User: The target is the immunity protein Imm1 from Micromonospora: MALTSDILERDAMERHAATEFRFLVTDAGASVAREPDASRTVLAYLMAEAFVEVELDWQEGAVFVLVARAVDGGRPGGYYVDHRGRKVRWHLVRAVDHSSRPGAADVAADLRRVTRGSGRDAMVGQIDALAAALRQVLPELPTLVQQLNRTRSAMPGARVA

The starting minibinder is: MKIRFFRNRVEIETEDGYLLKFRKFEKDYTVLVYKEGDLLEYVRAKELEKVVKWVKKNVLGEN

Folding the sequences together gives this model.
Amino acid sequence: MALTSDILERDAMERHAATEFRFLVTDAGASVAREPDASRTVLAYLMAEAFVEVELDWQEGAVFVLVARAVDGGRPGGYYVDHRGRKVRWHLVRAVDHSSRPGAADVAADLRRVTRGSGRDAMVGQIDALAAALRQVLPELPTLVQQLNRTRSAMPGARVA
Amino acid sequence: MKIRFFRNRVEIETEDGYLLKFRKFEKDYTVLVYKEGDLLEYVRAKELEKVVKWVKKNVLGEN
């Protein structure tokens, strides 16, 4: 049945994501929580100085990775913006944009390219690319997020008038 | 400005080329902001008012 097949496909995608992001647990000491709802599943990874959410968005057919600083050893309050309207979570590509590592610009461009697609095959490719990119910037991640938190709300690629 | 209604989202295309996808989930509201096919921002908040306020200020240039 279509509903049963959809449940199995979501489970398989969640397991793939958990596998590709396992390095957060094994290498960075993250604790993980799975937060499903009808339209998305979030795998939330809490580390000493960073918080990473892997969002499997079933409505969009896409995967998003949001990064933040941990607050007092916990996830930051709110969701994307805090109670004062300031951004506290950022898409991973924004953190990669701020990296000074050799090749970071190419990684950011590749992430933007793979996130253009939607659907099951696109989600698999997005998981793979996002996990690889996160692994590369993970040592810098708390610093990159701190730098992003200092920026104003200027949009990447916005026309400067 | 073009506004399109879908079963699970509202899409707004601005005059200067942004595509906004507003979505409601069980526990929050989100907007995806694209330009020229590239995802620029992912905004999520527990209250719709906060997502809309953010978009008005940061994408539409409103106070």
């Amino acid at each position: 049945m279509a509903l049963t097949s959809d449940i199995l496909e979501r489970d398989a995608m969640e397991r793939h994501a958990a596998t590709e992001f396992r390095f957060l647990v094994t290498d960075a000491g993250a604790s993980v929580a799975r937060e499903p709802d009808a339209s998305r599943t979030v795998l939330a990874y809490l580390m000493a100085e960073a918080f990473v959410e892997v969002e499997l968005d079933w409505q969009e057919g896409a995967v998003f990775v949001l990064v933040a600083r941990a607050v007092d050893g916990g996830r930051p309050g709110g969701y994307y913006v805090d109670h004062r309207g300031r951004k506290v979570r950022w898409h991973l590509v924004r953190a990669v944009d701020h990296s000074s590592r050799p090749g970071a610009a190419d990684v950011a461009a590749d992430l933007r390219r793979v996130t253009r697609g939607s659907g099951r095959d696109a989600m698999v490719g997005q998981i793979d690319a996002l996990a690889a990119a996160l692994r590369q910037v993970l040592p810098e991640l708390p610093t990159l997020v701190q730098q992003l938190n200092r920026t104003r709300s200027a949009m990447p690629g916005a026309r400067v008038a | 400005m073009k506004i399109r209604f879908f079963r699970n989202r509202v899409e707004i295309e601005t005059e200067d080329g942004y595509l906004l996808k507003f979505r409601k989930f069980e526990k929050d509201y989100t907007v995806l902001v694209y330009k020229e096919g590239d995802l620029l921002e992912y905004v999520r908040a527990k209250e719709l008012e906060k997502v809309v306020k953010w978009v008005k200020k940061n994408v539409l240039g409103e106070n």

How does it sit on the target?

Expert: Every structure and outcome here is computed from a model of the interface, not measured. The binder's fifth strand lies along the target, with L39 and Y42 against target F64. Binder Y42 and R44 both reach target E55, while binder E41 pairs with target K87 and R94. Elsewhere, binder K21 and R23 meet an acidic patch around target E60, D28 pairs with target R40, and helix residue W54 rests on target V81 and M155.

User: Is binding enhanced by the E26->T + V33->L + D38->Y variant?

Expert: No, predicted binding is diminished. The mutations remove loop residue E26's like-charge approach to target D37, enlarge the side chain beside target M155, and take away D38's salt bridge to target R116. No reliable pose emerges, so the cause is unclear. The starting design remains the parent.

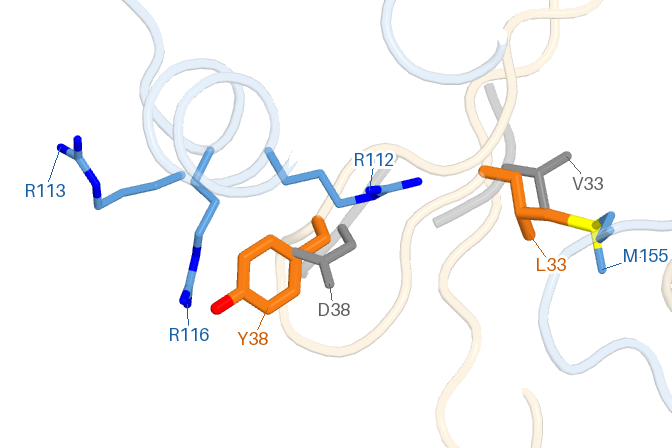
D38->Y and V33->L near target R112, R116 and M155, with old side chains gray, new ones orange and target residues blue. Only one of the repeated predictions is pictured each time, with dashes for its possible hydrogen bonds; the text goes by what most predictions agree on, which may be fewer bonds.

User: After R23->Y + V43->L + W54->T, does binding go down?

Expert: Yes, it is predicted to go down sharply. In the parent, R23 bridges target D57 and E60, V43 touches target Y80, and W54 covers target V81 and M155. Losing a charge and a large ring together may be costly, but the variant cannot be placed with confidence.

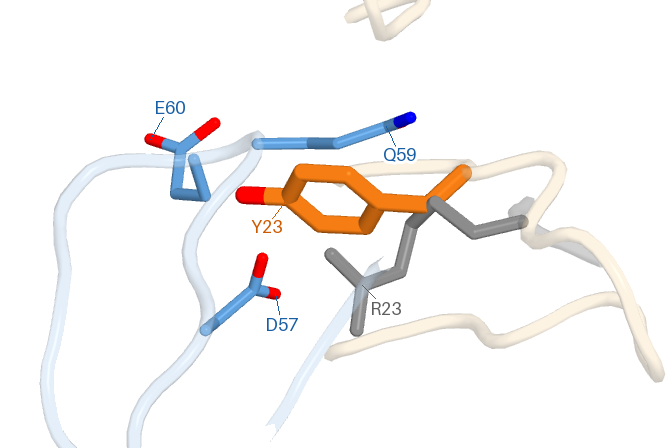
R23->Y beside target D57, Q59 and E60.

User: Is K21->R + F25->H + E41->Y a gain or a loss for binding?

Expert: Seemingly a large loss, with no dependable pose predicted. Arginine keeps the charge that K21 offers target E60. However, histidine is more polar than F25, which lies against target S39, R40 and Q59, and tyrosine cannot reproduce E41's salt bridges. The effects cannot be separated.

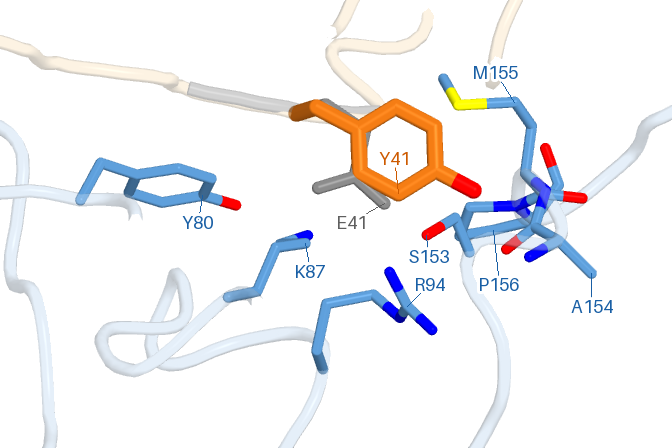
E41->Y, laid onto the parent's pose, near target Y80, K87 and R94.

User: How does D28->I alter the way the binder recognises the target?

Expert: Predicted recognition worsens greatly. This loop aspartate forms a salt bridge with target R40, which a hydrocarbon side chain cannot do. The single mutation leaves no convincing pose, suggesting that the charge pair helps anchor the binder.

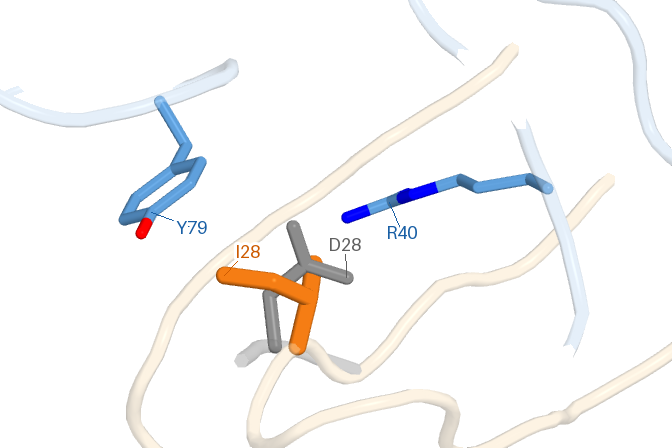
D28->I, laid onto the parent's pose, near target R40 and Y79.

User: Is binding enhanced by Y42->F + V43->I + A45->M?

Expert: Yes, predicted binding is enhanced, and this variant becomes the parent. F42 gives up tyrosine's hydrogen bond to target E55, stays against target F64, and adds target L66 and Y80. I43 trades target Y80 for V81 and K87, and M45 reaches target V81, where alanine only grazes target Y79. Binder W54 also gains a hydrogen bond to the backbone of target G85. Fuller hydrophobic packing along the fifth strand is a plausible reason for the gain.

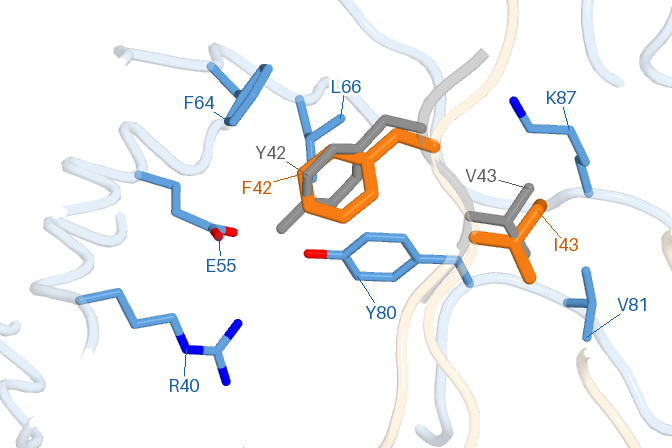
Y42->F and V43->I among target E55, F64, L66, Y80, V81 and K87.

User: After R23->K + F42->H + I43->V, does binding go down?

Expert: Yes, it goes down in the prediction. K23 preserves the salt bridges to target D57 and E60. H42 keeps target F64 and hydrogen-bonds to target H91, but leaves target L66 and Y80, while the shorter V43 only brushes target Y80 and V81. The new polar contact apparently fails to repay the thinner packing.

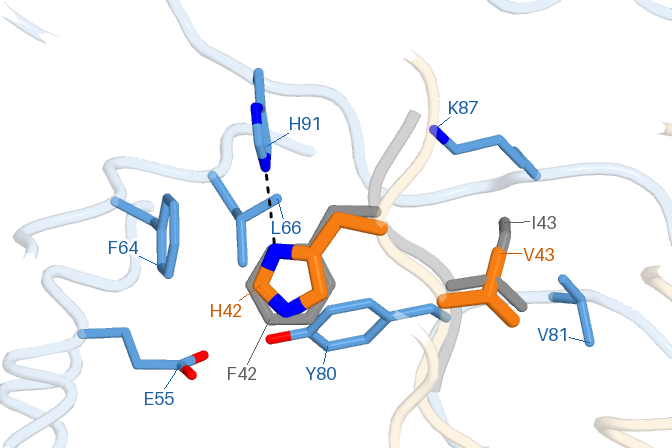
F42->H and I43->V near target F64, L66, Y80, V81 and H91.

User: Is E41->H + F42->Y + I43->V a gain or a loss?

Expert: A predicted loss. H41 gives up glutamate's salt bridges to target K87 and R94, and V43 loses isoleucine's hold on target V81 and K87. Y42 recovers the hydrogen bond to target E55 but loses target Y80. The strand seems less well seated, though no single mutation can be blamed.

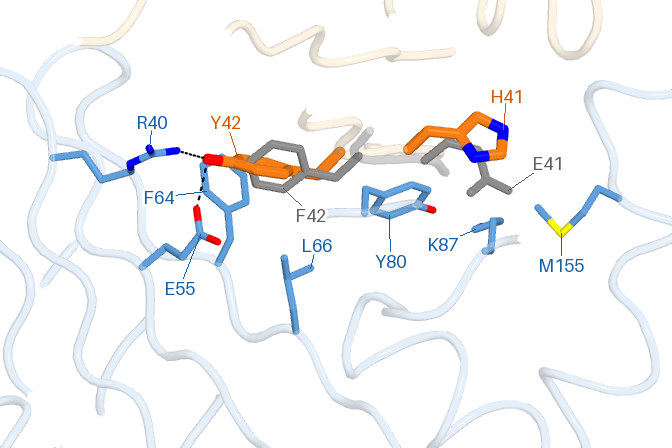
F42->Y and E41->H near target E55, F64, Y80 and K87.

User: How does R23->I + K35->M + E41->H alter recognition?

Expert: Modelled recognition improves, making this the new parent. On the third strand, I23 rests against target E60 in place of arginine's salt bridges, and binder R9 now pairs with that glutamate as binder K21 lets go. H41 replaces glutamate's salt bridges with a hydrogen bond to target K87. Position 35 has no lasting target contact either way. Those original charge pairs therefore look replaceable, although the contacts do not show which mutation brings the gain.

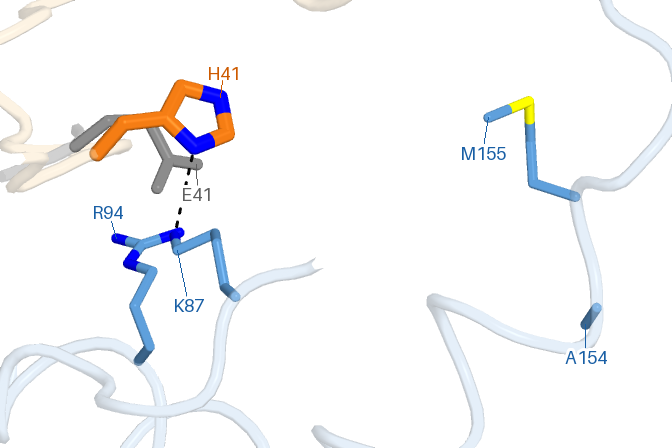
E41->H near target K87 and R94.

User: Is binding enhanced by D28->R?

Expert: No, predicted binding is greatly diminished. In this parent, D28 pairs with target R40 and hydrogen-bonds to target Y79. Arginine would put a positive charge beside another, so repulsion is a reasonable inference, though there is no trustworthy pose to inspect.

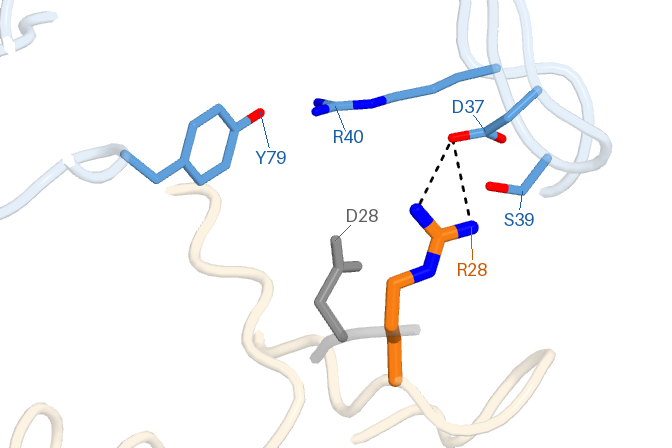
D28->R near target D37, R40 and Y79.

User: After N8->Y + D38->Q + R44->W, does binding go down?

Expert: Yes, computed binding falls steeply. The parent's N8 touches target Q59, D38 pairs with target R94 and R112, and R44 pairs with target E55 while hydrogen-bonding to target Y80. Neutral replacements cannot keep those salt bridges, which may be why the variant finds no clear placement.

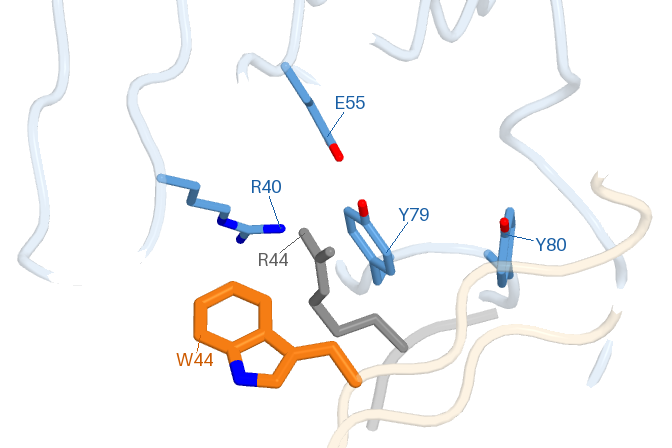
R44->W among target R40, E55, Y79 and Y80.

User: Is F42->Y alone a gain or a loss?

Expert: A large predicted loss. The ring still meets target F64, L66 and Y80, and its hydroxyl adds a hydrogen bond to target E55, while binder L39 loses a backbone hydrogen bond to target R94. The contacts hardly explain so large a drop. Perhaps burying the hydroxyl costs more than its bond returns, or it nudges the strand out of place.

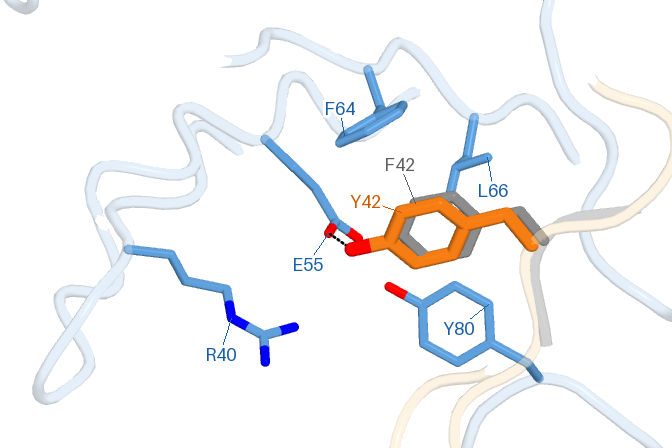
F42->Y among target E55, F64, L66 and Y80.

User: How does R9->K alter recognition?

Expert: Predicted recognition improves, and this variant takes over as parent. On the second strand, lysine keeps the salt bridge to target E60 and also nestles against it. Binder K21 regains its bridge to the same glutamate, and F25 returns to target R40, although contacts with target Q59 and D57 are lost. Lysine's smaller charged tip may let both binder residues share the glutamate.

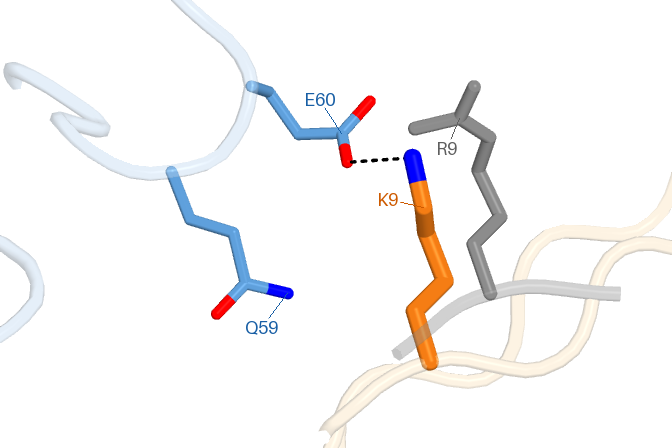
R9->K beside target Q59 and E60.

User: Is binding enhanced by F25->H + H41->D + W54->H?

Expert: No, it is predicted to be much diminished. H25 hydrogen-bonds to target S39 but no longer covers target R40. D41 gains a salt bridge to target K87, yet binder L40 loses its backbone hydrogen bond there. H54 scarcely reaches target V81, giving up tryptophan's packing and its bond to target G85. Small polar groups seem poor substitutes for these broad rings.

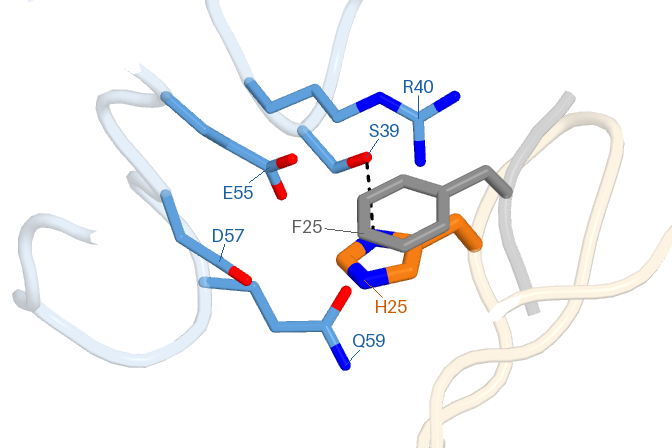
F25->H near target S39, R40 and D57.

User: After D28->L + K57->R + L60->S, does binding go down?

Expert: Yes, modelled binding drops a long way. L28 leans on target Y79 but cannot pair with target R40, and the binder shifts. In the helix, R57 swaps a faint touch on target M155 for a backbone hydrogen bond with target R159, while position 60 has no stable contact before or after. The result fits the earlier losses on replacing D28.

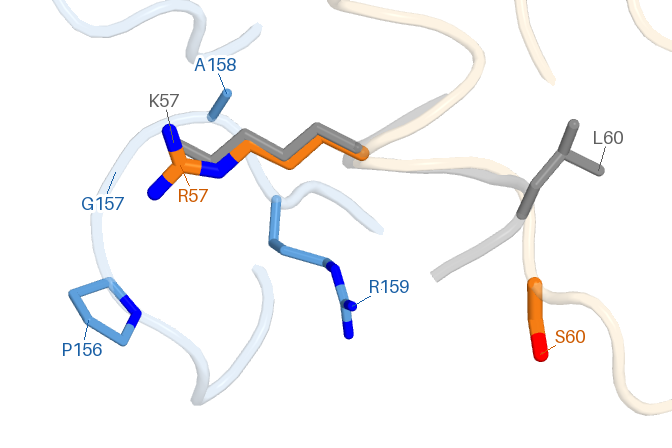
K57->R and L60->S with target P156, G157, A158 and R159.

User: Is E36->Y + N58->H + L60->W a gain or a loss?

Expert: Seemingly a heavy loss, as predicted. The parent's loop residue E36 makes a backbone hydrogen bond with target R116, N58 only skims target S153 to P156, and L60 makes no consistent contact. The bulkier variant has no credible pose, and these sparse contacts do not explain why.

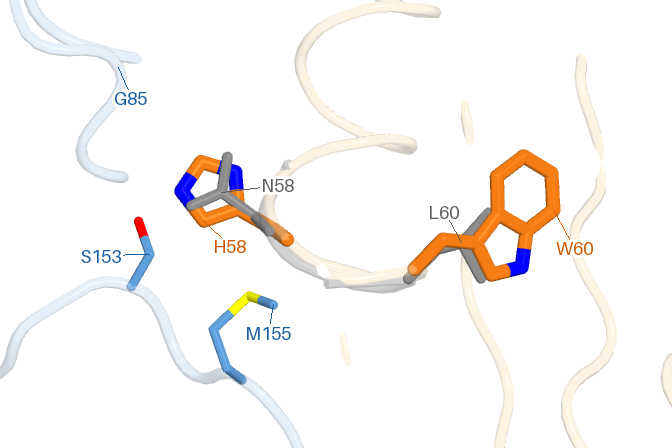
N58->H and L60->W, laid onto the parent's pose, with target G85, S153 and M155.

User: How does I23->T + D28->Q + F42->R alter recognition?

Expert: Recognition is expected to worsen severely. The mutations shrink the side chain against target E60, neutralise the partner of target R40, and introduce a charge where phenylalanine meets target F64, L66 and Y80. Any of these could hurt, and the placement is too uncertain to tell them apart.

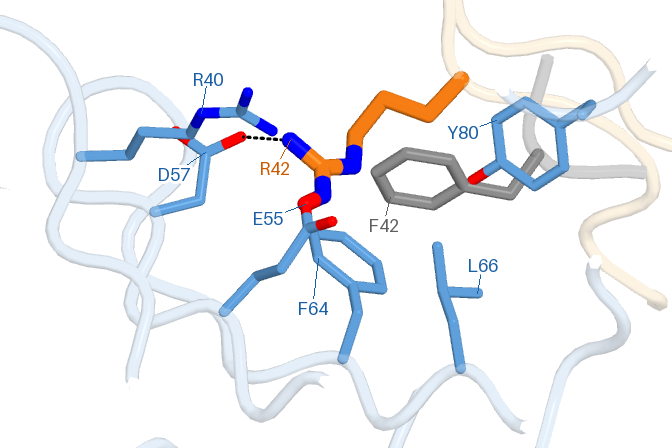
F42->R among target E55, F64, L66 and Y80.

User: Is binding enhanced by F42->H + K57->Y + V59->M?

Expert: No, predicted binding is strongly diminished. H42 keeps phenylalanine's neighbours and hydrogen-bonds to target H91. Y57 lies more fully than lysine on target M155 and adds target P156, while M59 loses valine's faint contact with target M155. Binder D38 loses its bridge to target R94, and L40 its backbone bond to target K87. A polar ring at position 42 again accompanies a loss, though it is not isolated here.

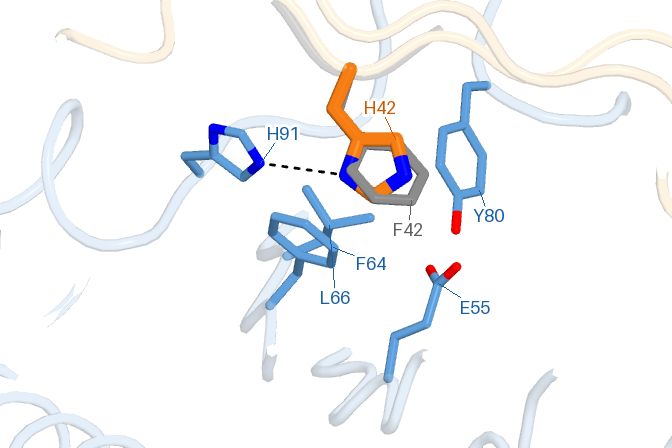
F42->H among target F64, L66, Y80 and H91.

User: Which design is best overall?

Expert: It carries R9->K + R23->I + K35->M + E41->H + Y42->F + V43->I + A45->M, and is predicted to bind far better than the start, with a confidently modelled interface: MKIRFFRNKVEIETEDGYLLKFIKFEKDYTVLVYMEGDLLHFIRMKELEKVVKWVKKNVLGEN

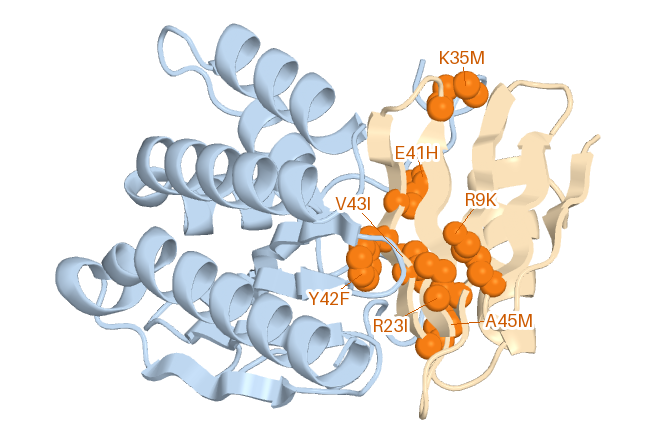
The final complex, with the target pale blue, the binder pale orange and side chains that differ from the start as orange spheres.

User: What does this target want from a binder?

Expert: The predictions favor a hydrophobic fifth strand centred on phenylalanine at position 42, against target F64, L66 and Y80. Beside it, I43 and M45, which arrive together, join the helix's W54 around target V81. At position 41, histidine can serve target K87 without a salt bridge.

Around that core, they favor complementary charges: aspartate at 28 for target R40, and lysines at 9 and 21 for target E60. Binder D38 facing target R94 and R112, R44 facing target E55, and the rings of F25 and W54 also look worth keeping, though that evidence comes only from combined mutations.

They disfavor a neutral or positive residue at 28 and a polar group at 42, even one that adds a hydrogen bond.